# Refining a nanobody against a DUF4170 protein

The target is a DUF4170 domain-containing protein from Alphaproteobacteria, and the sequence may represent just one domain of it.

Target sequence: MANSESAPGAAARELYLVFGGEVVDTQTKDYADPGKLDIRGIFASYDEALAAWRAASQQYVDNAFMKYVIVRLF

Starting nanobody: EVQLVESGGGLVQPGRSLTLSCAASGFDVSLNVVGWYRQAPGKQRELVAAIVRDNTYYADSVKGRFTISRDNAKNSIYLQMNSLRPEDTALYYCAAFIPTEPLTYWGQGTQVTVSS

A model of the two together, with the target as the first chain:
Amino acid sequence: MANSESAPGAAARELYLVFGGEVVDTQTKDYADPGKLDIRGIFASYDEALAAWRAASQQYVDNAFMKYVIVRLF
Amino acid sequence: EVQLVESGGGLVQPGRSLTLSCAASGFDVSLNVVGWYRQAPGKQRELVAAIVRDNTYYADSVKGRFTISRDNAKNSIYLQMNSLRPEDTALYYCAAFIPTEPLTYWGQGTQVTVSS
């Protein structure tokens, strides 16, 4: 049986995932197609993740339905 | 239902190799973050390796020795462990992170023991 809880700050290093894609509503982060998410990378520092997030968001600045986020992994 | 089932652990001598496998169901390994953690007795659980699309991460302690991979047709994840050391002795867990939930799922673990 898989355990579905987030690991409490036990990871040896903070890792960040940057991803995004088209959402169904500009007021939410409900992605229209989770199978087509644009994965920008896994980053060992928040500063690197933030730079990737900014680049992705700027690429789609004219499309309110493209939403990018930074999430902490594990 | 998400399930992760690890296999391939065992007792091996230092310097030898071992391959761990993780069979996944309930999600697509090609579309999500998957990886391996390990935990030795009395120590904190540590991330060993992770992969999403073309991006990989390895802990410094295993770089150059371990390789994470996946087989999309079998919906499975692997950890090739070369040049094993006694310090690699741990319970190894397969893990998945589904970004849109977001939640982390864990397997039950497979024991790797590196000893003379």

The site is largely hydrophobic. Target strands supply Leu17, Phe19, Ile39, Gly41, Ile42 and Phe43, while loops add Arg13, Leu15, Leu37, Ala44, Leu73 and Phe74. Numbering is sequential along each chain and follows no antibody scheme. Every structure and outcome here comes from computation, with no binding measurements involved.

Each candidate makes several replacements in the reference, the best nanobody so far, beginning with the starting design. They fall in its binding loops, CDR1, CDR2 and CDR3.

## Candidate 1

Leu31Lys, Val52Leu, Arg53Gln and Thr104Asp together are predicted to impair binding. In the reference's CDR2, Val52 rests on target Ile39 and Ile42, and Arg53 hydrogen-bonds to the backbone of target Leu37. Binder Leu31 only grazes the target, while Thr104 meets target Phe74. The candidate cannot be placed reliably, so we cannot tell which contacts suffer.

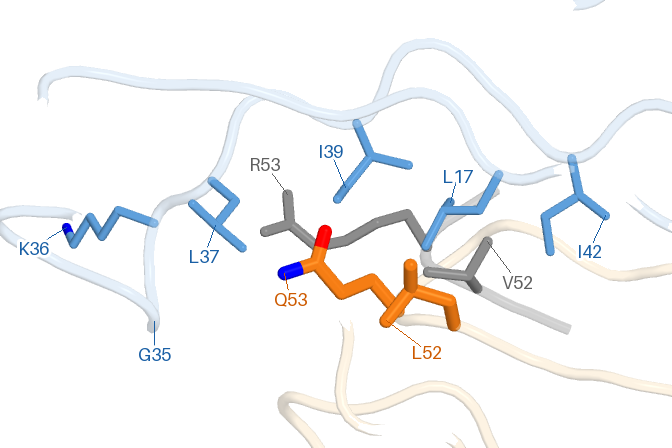
Val52Leu and Arg53Gln near target Leu37, Ile39 and Ile42, with old side chains gray, new ones orange and target residues blue. Each close-up shows one of several predicted models, with close polar atoms joined by dashes; the text counts only contacts that most of the models share.

## Candidate 2

With Leu31Ile, Val52Tyr, Phe97Ile and Pro99Tyr, the modelled interface deteriorates sharply. The reference's CDR3 sets Phe97 against target Leu17, Val71 and Leu73, and Pro99 against target Leu17 and Phe19. No dependable arrangement emerges for the candidate. Removing one aromatic ring and adding others elsewhere may spoil the fit, since hydrophobic surfaces must also match in shape.

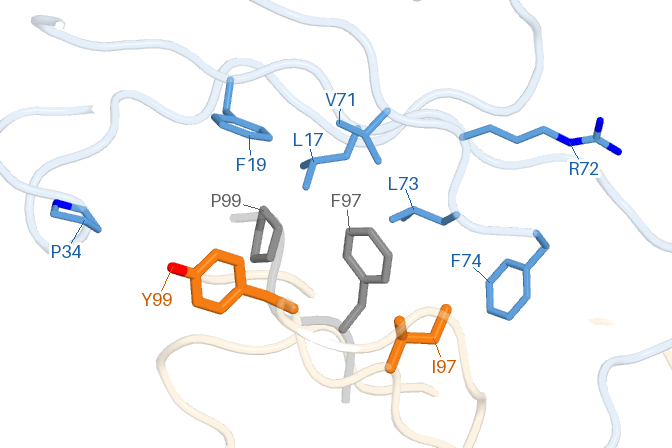
Phe97Ile and Pro99Tyr beside target Leu17, Phe19, Val71 and Leu73.

## Candidate 3

A nanobody carrying Val52Leu, Pro99Phe, Thr100Ala and Thr104Leu is less likely to bind, by the model. The original threonines at 100 and 104 touch target Leu37 and Phe74, respectively, and the new contacts are uncertain. Adding hydrophobic bulk is apparently not enough, even against such an oily site.

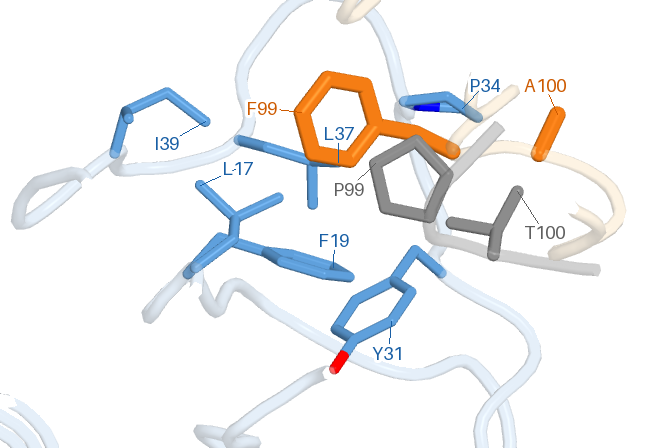
Pro99Phe and Thr100Ala with target Leu17, Phe19 and Leu37.

## Candidate 4

The combination of Asn55Leu, Tyr57Trp, Thr104Gln and Tyr105Gln is predicted to be harmful. In the reference, Asn55 lies over target Gly41 and Tyr57 against target Leu15, while Tyr105 makes no lasting contact. Glycine leaves its backbone accessible, which may suit an amide better than leucine, but there is no trustworthy placement to confirm this.

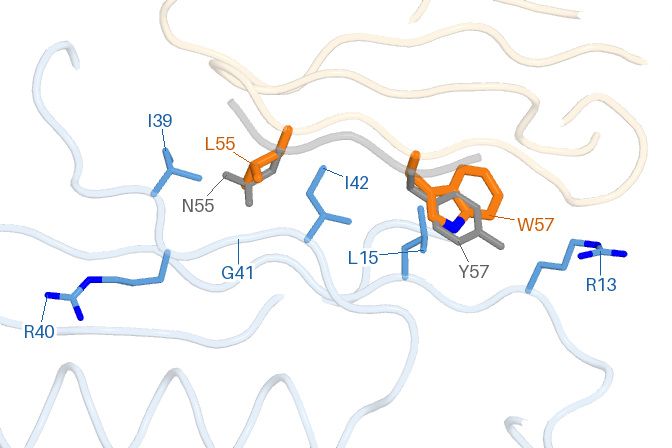
Tyr57Trp and Asn55Leu near target Leu15, Gly41 and Ile42.

## Candidate 5

Arg53Trp, Asn55Thr, Tyr57Asp and Thr100Phe are predicted to impair binding severely. The resulting geometry is unresolved. Aspartate at binder position 57 would put a charge where a ring covered target Leu15, and removing water from a charge is costly, although any of the replacements could contribute.

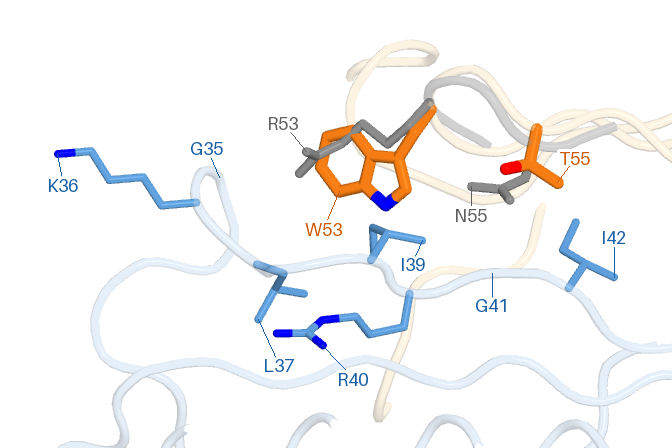
Arg53Trp and Asn55Thr laid onto the reference pose, near target Leu37, Ile39 and Gly41.

## Candidate 6

Leu31Lys, Asn55Gln, Glu101Leu and Thr104Gln are predicted to be harmless but bring no gain, so the starting design remains the reference. The longer binder Gln55 reaches target Ile42 and hydrogen-bonds to its backbone, and Gln104 trades packing on target Phe74 for a backbone hydrogen bond. Binder Lys31 and Leu101 find no steady partners, and Pro99 loses target Leu17. Gains and losses may simply cancel.

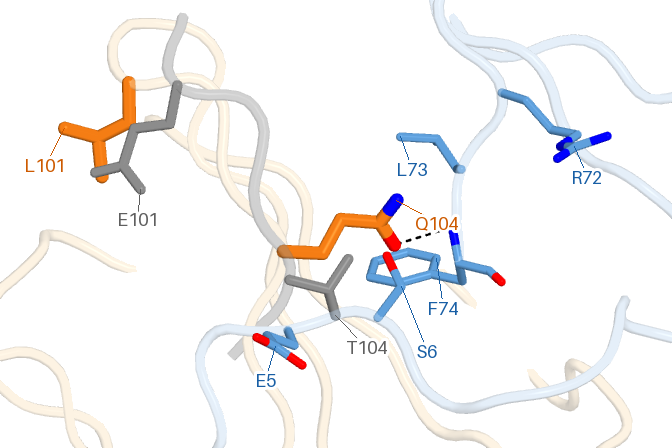
Thr104Gln and Glu101Leu with target Arg72, Leu73 and Phe74.

## Candidate 7

After Tyr57Trp, Leu103Gly, Thr104Pro and Tyr105Phe, the modelled interface deteriorates. Of these binder positions, only 57 and 104 consistently touch the target in the reference, and the candidate has no convincing placement. Flexible glycine beside restrictive proline could reshape CDR3, though the tryptophan may also be responsible.

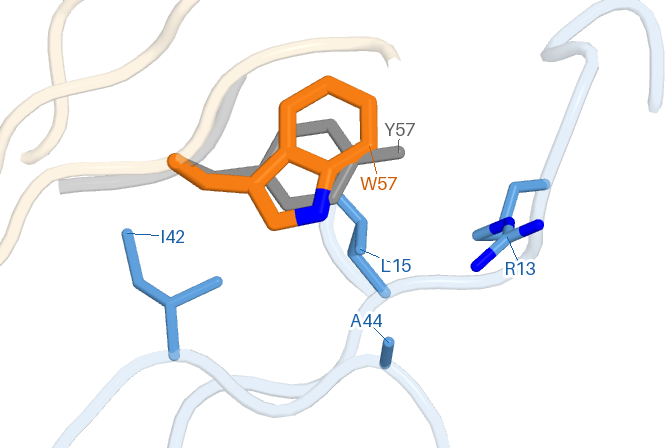
Tyr57Trp overlaid on the reference pose, near target Arg13, Leu15 and Ile42.

## Candidate 8

Leu31Ser, Ala50Tyr, Asn55Val and Thr104Glu make the nanobody much less likely to bind, by the model. Binder Ala50 sits just within reach of target Ile42 and Phe74, so a tyrosine there may lack room. Crowding is only an inference, because the new complex is poorly defined.

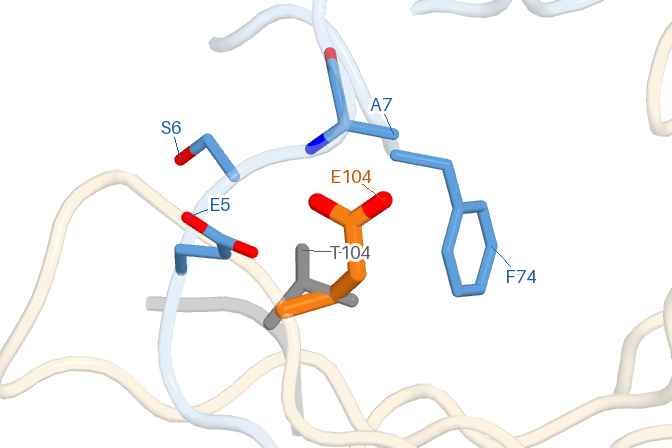
Thr104Glu superimposed on the reference pose, near target Ser6 and Phe74.

## Candidate 9

Asn55Gln, Tyr57Ile, Phe97Tyr and Thr104Glu are predicted to improve binding, and this candidate becomes the reference. Binder Gln55 again hydrogen-bonds to the backbone of target Ile42. Ile57 lies on target Ile42, Phe43 and Ala44, whereas the tyrosine touched Leu15. In CDR3, Tyr97 keeps target Leu17 and Leu73 while exchanging Val71 for Phe74, and Glu104 both rests against target Phe74 and hydrogen-bonds to its backbone.

The nanobody also shifts. Its Val33, Leu47 and Ala50 gain target Ile42, Arg13 and Leu15, respectively, while Arg53 loses its bond to target Leu37 and Pro99 leaves target Leu17. Since Asn55Gln also appears in the neutral candidate 6, the benefit probably depends on the other replacements or on the combination.

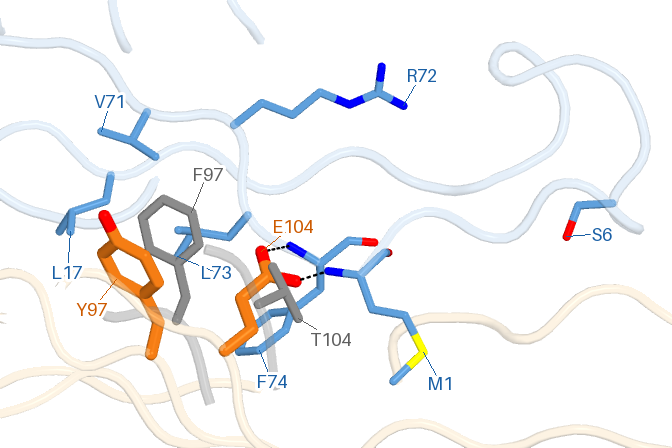
Phe97Tyr and Thr104Glu beside target Leu17, Leu73 and Phe74.

## Candidate 10

Ile51Tyr, Val52Leu, Ala95Pro and Ala96Val leave predicted binding about the same and are not carried forward. Binder Leu52 covers target Ile39, Gly41 and Ile42 just as valine does, and Pro95 preserves alanine's contact with target Phe74. Positions 51 and 96 still only brush the target, so their extra bulk seems to add little.

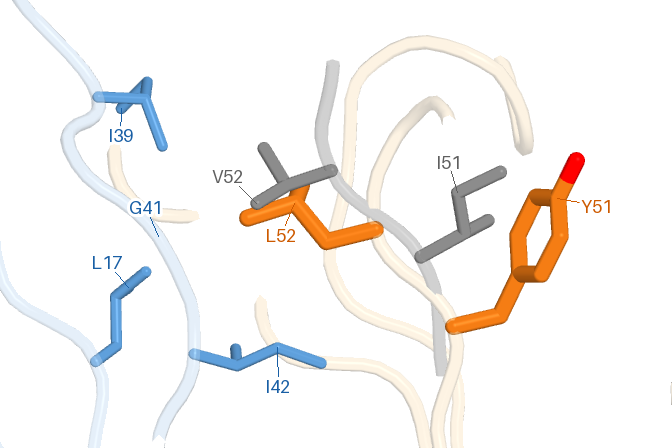
Val52Leu and Ile51Tyr near target Ile39, Gly41 and Ile42.

## Candidate 11

With Val52Leu, Pro99Phe, Thr100Glu and Pro102Leu, the modelled interface improves, giving a new reference. Where binder Pro99 reached only target Phe19, phenylalanine spans Leu17, Phe19, Leu37 and Ile39. Binder Leu102 also joins target Phe19 from a position that had no stable partner.

There are losses too: binder Leu52 gives up target Ile39, Glu100 only skims target Pro34, and Arg53 loses a hydrogen bond it had formed with the backbone of target Ile39. Fuller burial of the hydrophobic patch plausibly outweighs them. Yet candidate 3 also contains Val52Leu and Pro99Phe, so their value appears to depend on the surrounding sequence or the shifted pose.

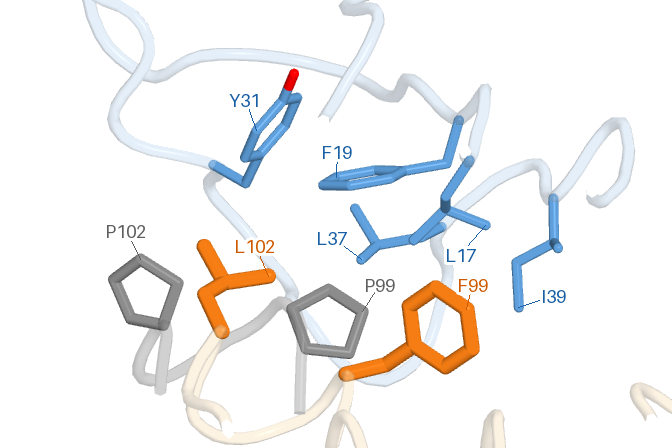
Pro99Phe and Pro102Leu with target Leu17, Phe19, Leu37 and Ile39.

## Candidate 12

Val33Glu, Ile51Val, Tyr97Leu and Phe99Thr are predicted to be very harmful. In the reference, CDR1's Val33 nestles among target Leu17, Ile42 and Leu73, and the rings of Tyr97 and Phe99 also cover that Leu17. The candidate finds no credible pose, perhaps because it pushes a charge into this cluster while removing both rings.

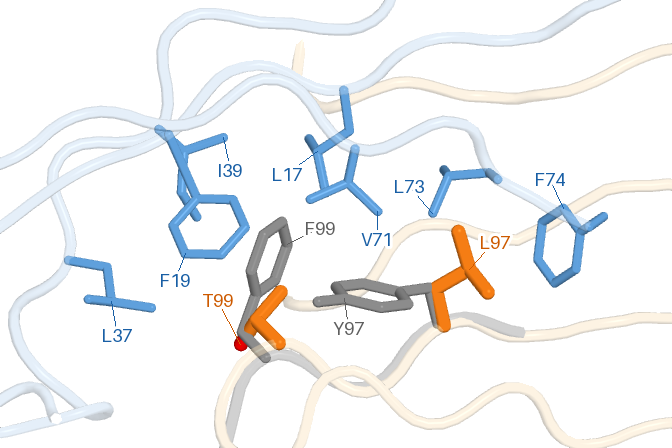
Phe99Thr and Tyr97Leu laid onto the reference pose, near target Leu17, Phe19 and Leu73.

## Candidate 13

Given Leu52Val, Arg53Gln, Ile57Leu and Tyr97Phe, the nanobody is about as likely to bind, by the model, and the reference stands. Binder Leu57 keeps target Ile42, Phe43 and Ala44, and Phe97 keeps target Leu17 and Leu73. Val52 and Gln53 both touch target Ile39, although Gln55 loses its packing against target Ile42. In this setting, neither the charge at binder position 53 nor the hydroxyl at 97 seems essential.

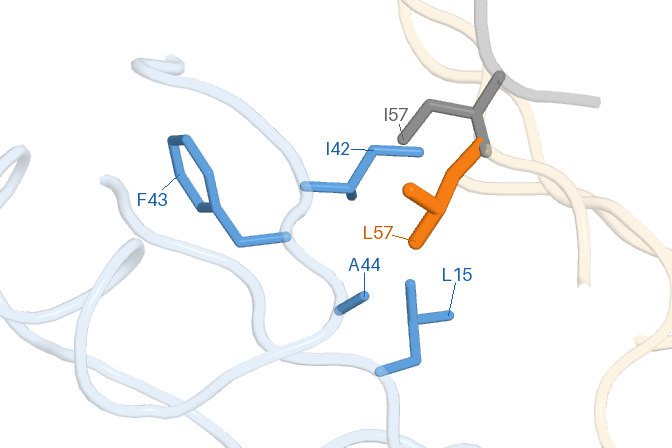
Ile57Leu beside target Ile42, Phe43 and Ala44.

## Candidate 14

Val33Leu, Leu52Lys, Tyr97Phe and Leu102Met are predicted to impair binding greatly. The new contacts cannot be established, but candidate 13 suggests that Tyr97Phe is tolerable. Likelier causes are lysine's charge where binder Leu52 covered target Gly41 and Ile42, or crowding by the larger side chain at binder position 33.

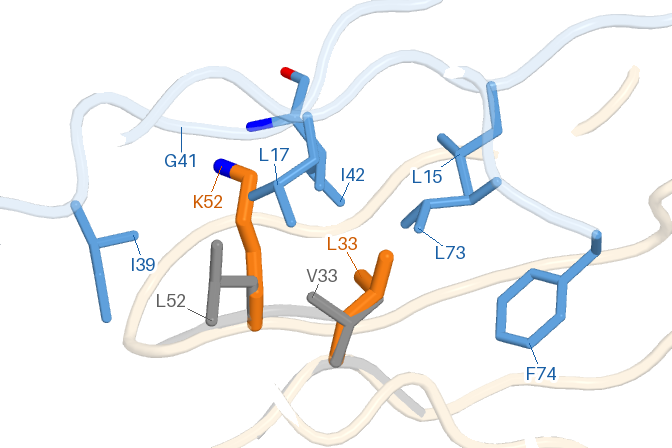
Leu52Lys and Val33Leu overlaid on the reference pose, near target Leu17, Gly41 and Ile42.

## Candidate 15

Under Val33Thr, Ala50Leu, Leu52Lys and Phe99Tyr, the modelled interface deteriorates badly. Binder positions 33, 52 and 99 all acquire polar groups where the reference faces hydrophobic side chains, and position 50 grows beside target Leu15. Both poor burial and crowding are plausible, and without a settled pose they cannot be separated.

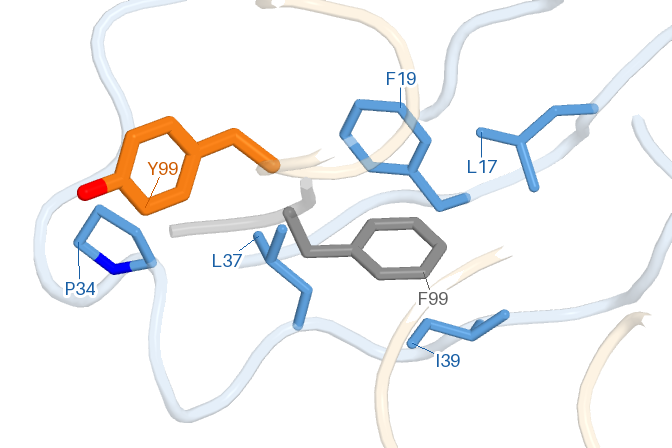
Phe99Tyr superimposed on the reference pose, near target Leu17, Phe19, Leu37 and Ile39.

## Candidate 16

Val33Thr, Tyr97Lys, Leu102Tyr and Glu104Arg leave the nanobody far less likely to bind, by the model. The pose shifts: binder Thr33 loses target Leu17 and Ile42, Lys97 also loses Leu17, and Tyr102 leaves target Phe19. Binder Phe99 slips off target Ile39 as well.

Binder Arg104 hydrogen-bonds to the backbones of target Arg72 and Leu73, but brings its positive charge close to that of Arg72. The new hydrogen bonds apparently cannot repay the lost packing and probable repulsion.

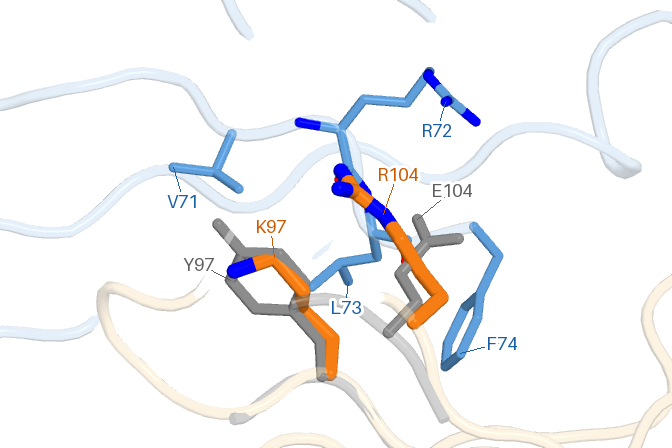
Glu104Arg and Tyr97Lys near target Arg72, Leu73 and Phe74, with the reference binder laid onto the new pose.

## Candidate 17

Together, Ala50Tyr, Ala96Arg, Phe99Val and Tyr105Phe are predicted to be strongly harmful. No reliable complex results. Valine is probably too short to span the patch under binder Phe99, while tyrosine at 50 could crowd target Leu15. Arginine at 96 also adds a bulky charged group at a position that lightly touched target Phe74.

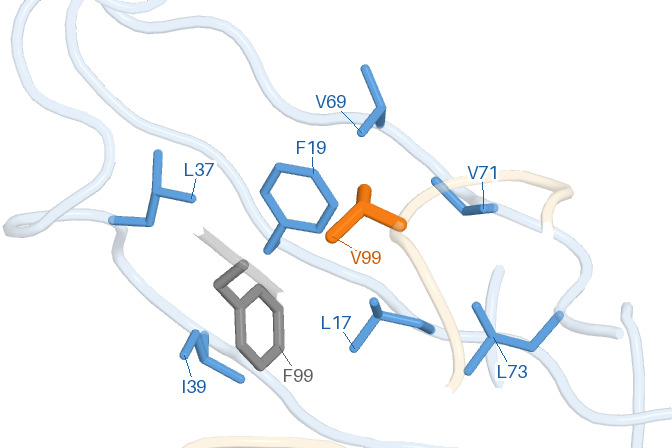
Phe99Val laid onto the reference pose, near target Leu17, Phe19, Leu37 and Ile39.

## What this target wants from a binder

Candidate 11 is the best design overall. It carries Asn55Gln, Tyr57Ile, Phe97Tyr and Thr104Glu from candidate 9, plus Val52Leu, Pro99Phe, Thr100Glu and Pro102Leu. By the model, it is far more likely to bind than the starting nanobody, although confidence in its interface is moderate.

Final nanobody: EVQLVESGGGLVQPGRSLTLSCAASGFDVSLNVVGWYRQAPGKQRELVAAILRDQTIYADSVKGRFTISRDNAKNSIYLQMNSLRPEDTALYYCAAYIFEELLEYWGQGTQVTVSS

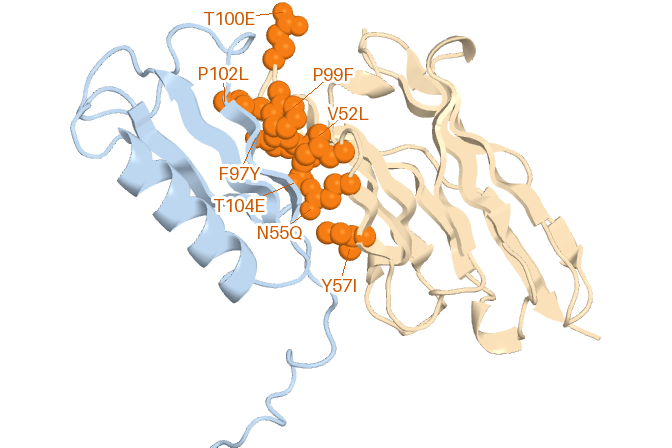
The final complex, with the target pale blue, the binder pale orange and side chains that differ from the start as orange spheres.

The predictions favor a close-fitting hydrophobic cover over target Leu17 and its neighbours: compact valine at binder position 33, tyrosine or phenylalanine at 97, phenylalanine at 99, and leucine at 102 against target Phe19. Around target Ile42, they favor valine or leucine at binder position 52 and isoleucine or leucine at 57, with small alanine retained at 50.

Polar side chains appear most useful where they reach backbone, as binder Gln55 does at target Ile42 and Glu104 at target Phe74. The nanobody's framework also surrounds that Phe74, through packing by Tyr37 and Trp106 and a hydrogen bond from Arg45.

The predictions disfavor designs with polar or larger residues at binder position 33, bulk at 50, charge at 52 or 57, loss of the aromatic rings at 97 and 99, or positive charge beside target Arg72. Because replacements always come in groups, each of these preferences is an inference from combinations.